The target is a 2Fe-2S ferredoxin from Cyanobacteriota.

Target sequence: MSEPASPSPGMPQRHLVMVCQNRSCLRSGSERVLEQFQQYSCPQRLISASGCMGQCGSGPMVRVFPEGIWYCRVRPQDVKDIVQQHLDQGQPIHRLLHPRFHPPQDAYSFPGHSS

Starting binder sequence: PSYIAELARRMREKGMSEEIIEIAVRFLEEVAKNGGDAEAIAHFMMDMVEDDPEQLERMVASMPP

Folding the sequences together gives this model.
């Protein structure tokens, strides 16, 4: 069975990337994370600052939509991987997935089980 | 803010349910309260209303309540 994938041909795929700028995340370097993401901004990819996401101890926090992915402990050097592998190629960065929001479960569409 | 009302109007014109519209509005209100750039997100969503309303519905459905 060939799978032409669910996305319609000719429709651009869009991502919204939210980077936490709460004080705890700023102390962990999220200002530089935001700056790195903003170098990849384009019409299909909006990079936006966010306030507290409720996970200050796991900062810097990044969310990606429409997948609804929560990344934690994101460093500026991780941004290129997120953009190139996840946003461009659809391959989430498993080492950065926040375990509270992406726990090891048998009910998720991800094949991933992080522990 | 006027960008939230405009987004809601466009979503309604495209036939999106009031439930989906309310989720999008609440999300933008929370982003604005927390110091984020809700206007930029709203304009990004308005483009999706025209280009791919099904993707916008999926994106909004993935947002926290």
């Amino acid at each position: 069975m060939s799978e032409p994938a669910s996305p319609s041909p000719g429709m651009p795929q869009r991502h919204l990337v939210m980077v936490c700028q709460n004080r705890s995340c700023l102390r962990s370097g999220s200002e530089r994370v935001l700056e790195q993401f903003q170098q990849y901004s384009c019409p299909q990819r909006l990079i936006s600052a966010s306030g507290c996401m409720g996970q200050c101890g796991s900062g810097p926090m990044v969310r990606v939509f429409p997948e609804g992915i929560w990344y934690c402990r994101v460093r500026p050097q991780d941004v290129k991987d997120i953009v190139q592998q996840h946003l461009d190629q659809g391959q989430p960065i498993h080492r950065l997935l926040h375990p509270r929001f992406h726990p090891p479960q048998d009910a998720y569409s991800f094949p991933g089980h992080s522990s | 803010p006027s960008y939230i009302a405009e987004l809601a109007r466009r979503m309604r014109e495209k036939g999106m349910s009031e439930e989906i519209i309310e989720i999008a509005v609440r999300f933008l209100e929370e982003v604005a309260k927390n110091g984020g750039d809700a206007e930029a997100i709203a304009h990004f969503m308005m483009d999706m209303v025209e280009d791919d309303p099904e993707q916008l519905e999926r994106m909004v459905a993935s947002m926290p309540p």

All structures and binding effects described here are computed, and none has been measured.

## Variant 1: Pro64

Binder Pro64 to Glu replaces a loop residue that grazes target Arg63. The substitution is predicted to be advantageous and is kept. Glu64 makes no lasting target contact, so the contacts do not explain the gain.

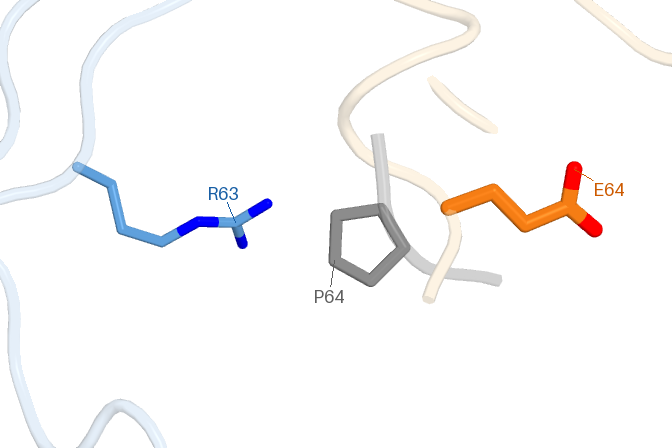
Pro64 to Glu near target Arg63, with the old side chain gray, the new one orange and target residues blue. The close-ups each come from a single predicted structure, whose polar contacts are dashed; the discussion ignores those that don't recur across predictions.

## Variant 2: Val31 and Gly36

Val31 to Ala and Gly36 to Ala alter residues that brush target Met18 and Ala49, respectively. The pair is predicted to be tolerated, without gain, and is not kept. Ala31 loses its contact and Ala36 skims target Ser48 and Ala49, suggesting that both positions are peripheral.

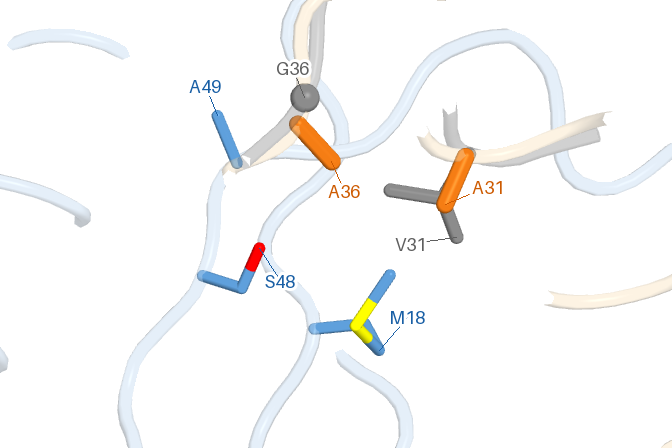
Gly36 to Ala and Val31 to Ala, with target Met18, Ser48 and Ala49.

## Variant 3: Met63

Met63 to Tyr changes a helix 4 residue resting on target Phe65. The calculation disfavors it. Tyr63 makes a backbone hydrogen bond to target Arg63, but neither it nor binder Phe27 now packs against Phe65, probably a poor exchange.

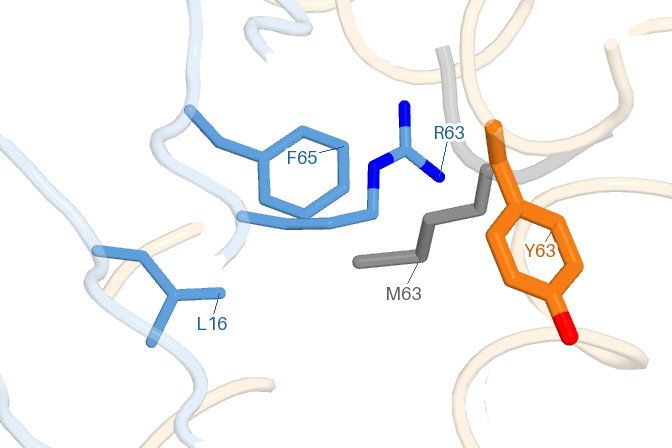
Met63 to Tyr, with target Leu16, Arg63 and Phe65.

## Variant 4: Ile41 and Asp51

Ile41 to Leu and Asp51 to Gln both fall in helix 3. Ile41 touches target Leu16, Met18, Leu46 and Ser48, while Asp51 forms a salt bridge with target Arg14. Together they are predicted to be damaging. Leu41 retains only Leu16 and Leu46, and binder Phe27 also loses Met18. Arg14 now hydrogen-bonds to Gln51 and pairs with binder Asp47, so lost packing may be the greater cost.

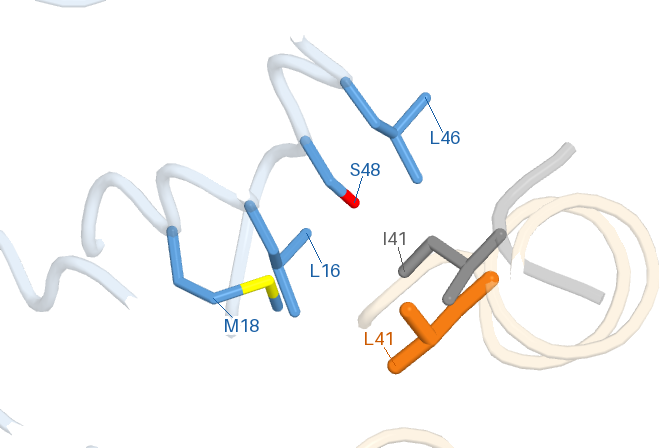
Ile41 to Leu, with target Leu16, Met18, Leu46 and Ser48.

## Variant 5: Phe27, Asp51, Asp52 and Ser62

This variant combines Phe27 to His, Asp51 to Met, Asp52 to Gln and Ser62 to Asp. On the target, Phe27 covers Leu16, Met18 and Phe65, Asp51 pairs with Arg14, Asp52 grazes the nearby loop, and Ser62 hydrogen-bonds to the Pro66 backbone. The set is disfavored by the calculation. The binder shifts, His27 only brushes Met18, and Met51 and Gln52 disengage. A salt bridge from Asp62 to target Arg63 apparently cannot compensate.

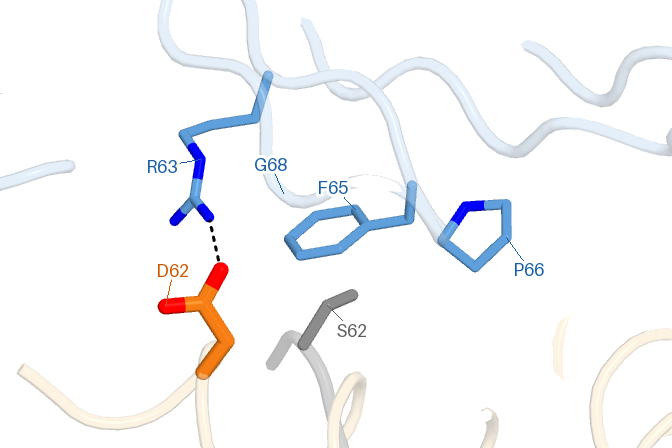
Ser62 to Asp, with target Arg63, Phe65 and Pro66.

## Variant 6: Phe27 and Ser62

Phe27 to Glu replaces the ring over target Leu16, Met18 and Phe65, and Ser62 to Lys replaces the partner of target Pro66. The predicted effect is damaging. Lys62 makes a backbone hydrogen bond to target Arg63, but Glu27 finds no stable partner and binder Gln55 loses its bonds to the target backbone. A carboxylate probably suits this hydrophobic patch poorly, though its effect is not isolated.

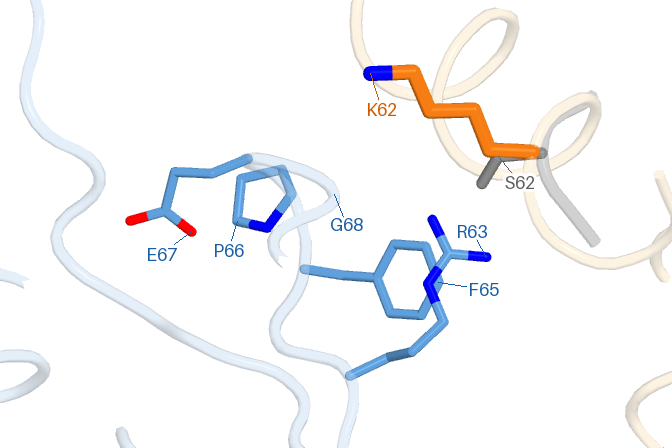
Ser62 to Lys near target Arg63, Phe65 and Pro66, with the old binder overlaid on the new pose.

## Variant 7: Phe27 and helix 4

Phe27 to Val accompanies Gln55 to Met, Met59 to Ile and Ser62 to Trp. Beyond the Phe27 and Ser62 contacts above, Gln55 hydrogen-bonds to target Pro12, Gln13 and Arg14, and Met59 lies against target His15, Leu16, Phe65 and Pro66. The calculation strongly disfavors the combination. The binder cannot be placed reliably, perhaps because so much of its interface changes at once.

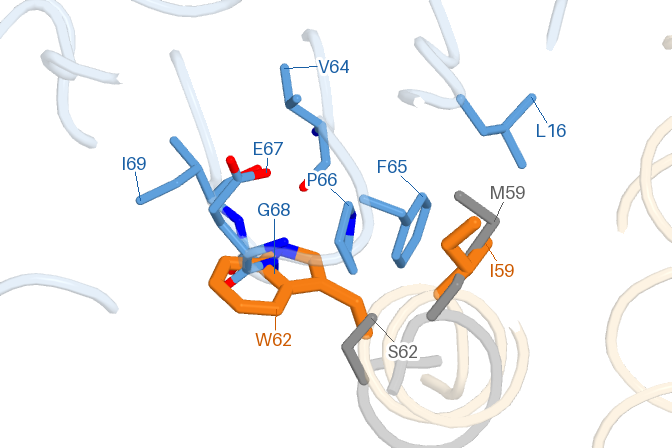
Ser62 to Trp and Met59 to Ile near target Leu16, Phe65 and Pro66, with the variant overlaid on the earlier pose.

## Variant 8: Gln55

Gln55 to Asp shortens the side chain that bonds to target Gln13 and the backbone of Pro12 and Arg14. It is predicted to be neutral, and the best design so far stands. Asp55 loses those bonds and rests against target Pro12 and Pro66. A new salt bridge from binder Asp52 to target Arg14 may offset the loss.

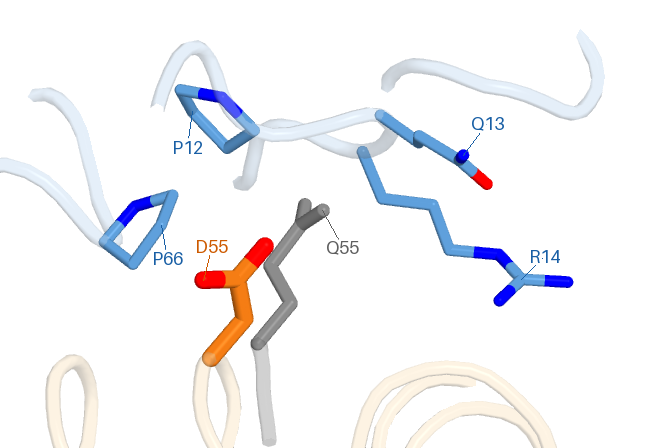
Gln55 to Asp, with target Pro12, Gln13, Arg14 and Pro66.

## Variant 9: Met59

Met59 to Trp enlarges the residue lying against target His15, Leu16, Phe65 and Pro66. This is predicted to be very damaging. Trp59 keeps all but His15 and hydrogen-bonds to the target Arg14 backbone, while binder Gln55 loses its bond to target Pro12. These modest changes hardly explain the penalty, but a rigid indole may fit badly where methionine can flex.

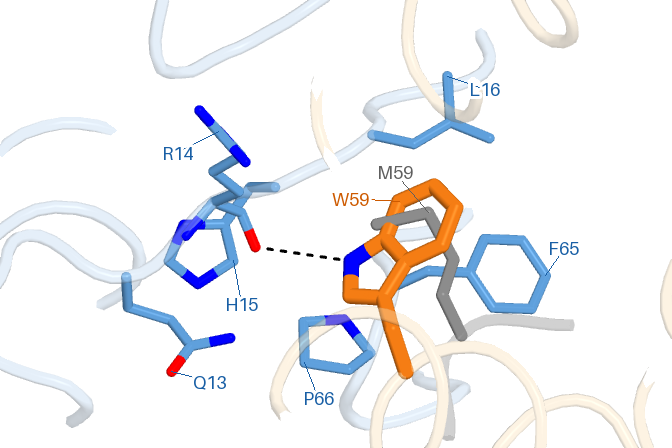
Met59 to Trp, with target Arg14, His15, Leu16, Phe65 and Pro66.

## Variant 10: Met45 and Glu64

Met45 to Leu and Glu64 to Ser change binder residues with no persistent target contact. The calculation favors the pair, and both enter the best design so far. Neither new residue engages the target, so any benefit is presumably indirect, perhaps through the binder's own fold.

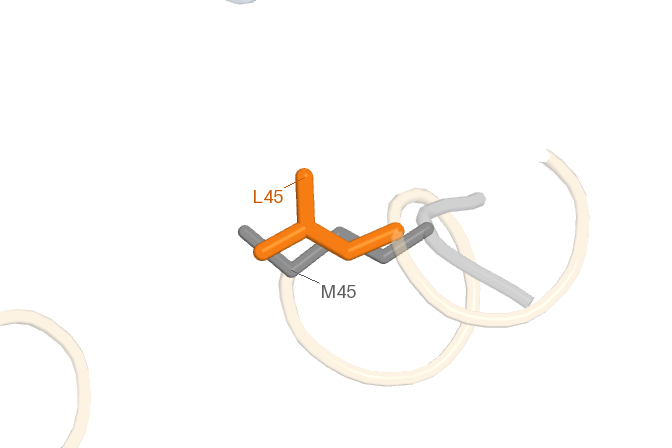
Met45 to Leu, with no target residue close enough to draw.

## Variant 11: Ile41

Ile41 to Trp adds bulk amid target Leu16, Met18, Leu46 and Ser48. It is strongly disfavored by the calculation. Trp41 keeps these neighbors and even hydrogen-bonds to Ser48, but binder Phe27 loses target Leu16 and binder Gln55 loses target Gln13. The large ring probably keeps the rest of the interface from settling.

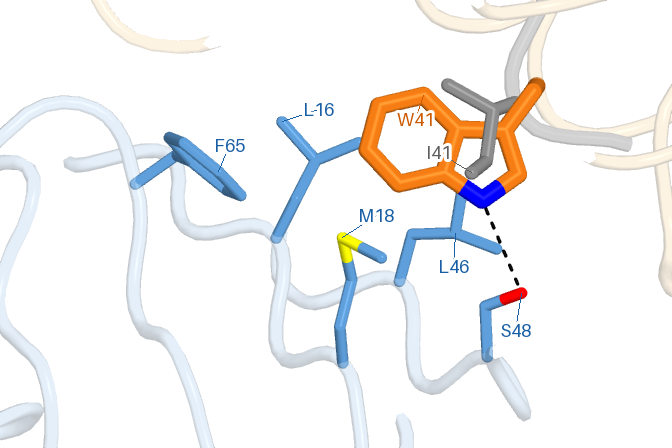
Ile41 to Trp, with target Leu16, Met18, Leu46 and Ser48.

## Variant 12: Phe44, Asp51, Asp52 and Gln55

Phe44 to Met comes with Asp51 to Ile, Asp52 to Val and Gln55 to Tyr. Phe44 spans target Arg14, His15, Leu16, Gln44 and Leu46, and the others meet the target from Met11 to Arg14. The result is predicted to be severely damaging. No reliable binding arrangement emerges, so the loss of the ring cannot be separated from that of the polar contacts.

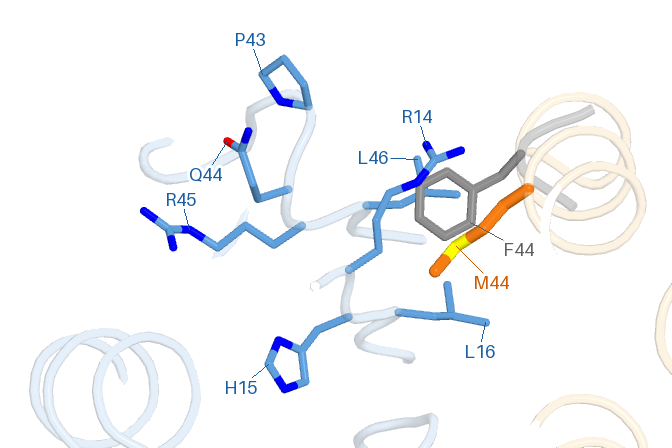
Phe44 to Met, with target Arg14, His15, Leu16, Gln44 and Leu46.

## Variant 13: Ala32 and Ser62

Ala32 to His alters a residue with no stable target contact, and Ser62 to Gly alters the one bonded to the target Pro66 backbone. The calculation finds little difference, and neither is kept. His32 stays unengaged and Gly62 only skims target Arg63, Phe65, Pro66 and Gly68, suggesting that the serine's hydrogen bond is dispensable.

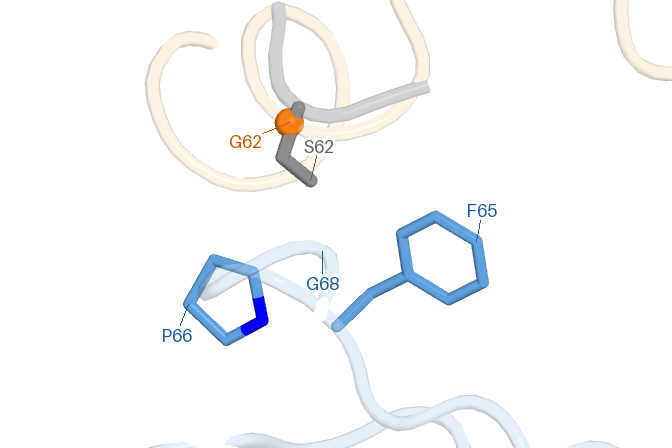
Ser62 to Gly, with target Phe65, Pro66 and Gly68.

## Variant 14: Pro1, Asp37, Met48 and Ser62

Here Ser62 to Gly joins Pro1 to Ser, Asp37 to Asn and Met48 to Ile. Ser62 bonds to target Pro66, Pro1 is unengaged, Asp37 brushes target Ser48 and Ala49, and Met48 leans on target Arg14. The set is predicted to be advantageous and is carried forward. Gly62 again makes only glancing contacts, and the others behave like their predecessors. The contacts offer no clear explanation, and no single substitution can take the credit.

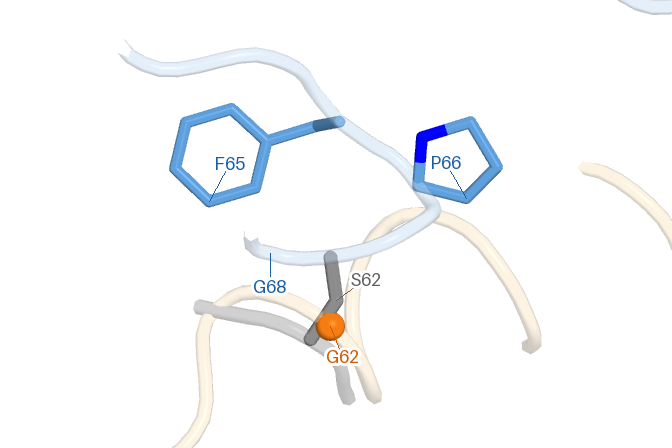
Ser62 to Gly beside target Phe65, Pro66 and Gly68.

## Variant 15: Phe44 to Leu

Phe44 to Leu removes a ring that bridges target strands, touching Arg14 through Leu16 and Gln44 through Leu46. The calculation disfavors this heavily. Leu44 reaches only Arg14 and Leu16, the binder shifts, and its Phe27 leaves target Phe65. Hydrophobicity alone seems insufficient without the ring's breadth.

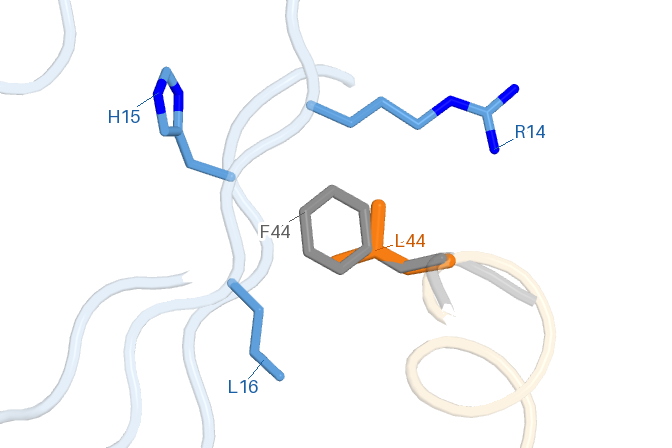
Phe44 to Leu near target Arg14, His15 and Leu16, with the old binder overlaid on the new pose.

## Variant 16: Phe44 to Asp

Phe44 to Asp puts a short, charged side chain over the same target strands. The predicted effect is highly damaging. Asp44 retains only target Leu46, which binder Ile41 loses. As with leucine, lost coverage is the likely cause, perhaps compounded here by the cost of desolvating a charge.

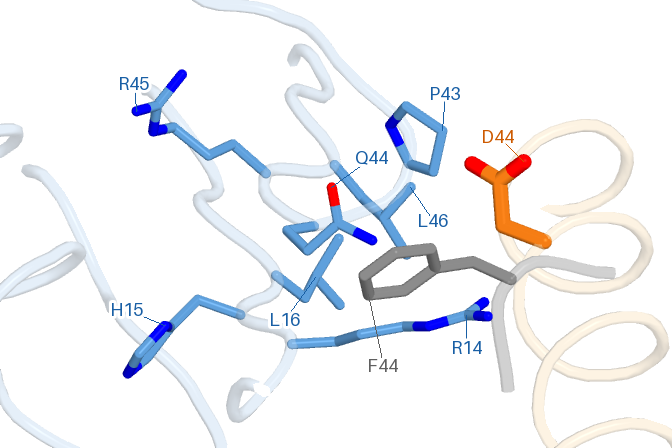
Phe44 to Asp, with target Arg14, Leu16, Gln44 and Leu46.

## Variant 17: Ile48 and Asp51

Ile48 to Glu changes a residue lying against target Arg14, and Asp51 to Ile changes one that now only grazes target Met11 and Arg14. The pair is strongly disfavored by the calculation. The binder shifts, both new residues scarcely reach Arg14, and binder Phe27 loses target Phe65. Arginine offers a nonpolar stem and a charged tip, and swapping the hydrophobic and acidic positions may mismatch both.

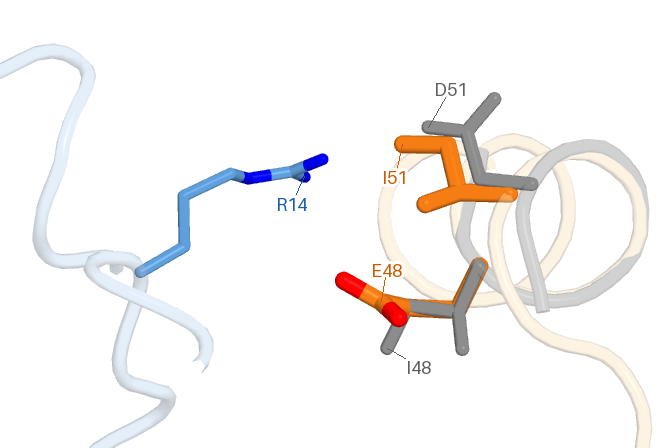
Asp51 to Ile and Ile48 to Glu near target Arg14, with the old binder overlaid on the new pose.

## The resulting design

Variant 14 is the best overall and is predicted to be far better than the start. Relative to that start, it carries Pro1 to Ser, Asp37 to Asn, Met45 to Leu, Met48 to Ile, Ser62 to Gly and Pro64 to Ser.

Final binder sequence: SSYIAELARRMREKGMSEEIIEIAVRFLEEVAKNGGNAEAIAHFLMDIVEDDPEQLERMVAGMSP

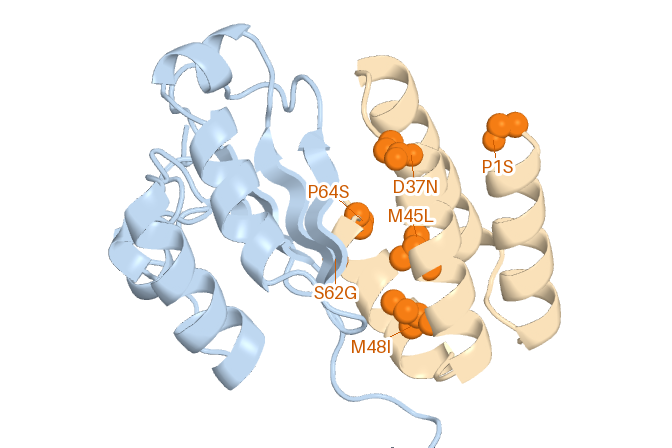
The final complex, with the target pale blue, the binder pale orange and side chains that differ from the start as orange spheres.

The predictions favor a closely fitted hydrophobic face over target Leu16, Met18, Leu46 and Phe65. On the binder, that means a broad aromatic ring at Phe44, a compact branched side chain at Ile41, and flexible methionines at 59 and 63. Phe27 also appears important, although it is never changed alone. Beside target Arg14, the favored designs have a hydrophobic residue at binder position 48 and an aspartate at 51. Binder Gln55 supplies hydrogen bonds, but aspartate is tolerated there, and position 62 needs no side chain.

The predicted gains come from peripheral or conservative substitutions that leave this face intact. The calculation argues against bulky aromatics at binder positions 41, 59 and 63, against smaller or charged residues at 44 and probably 27, and against trading hydrophobic packing for a new hydrogen bond or salt bridge.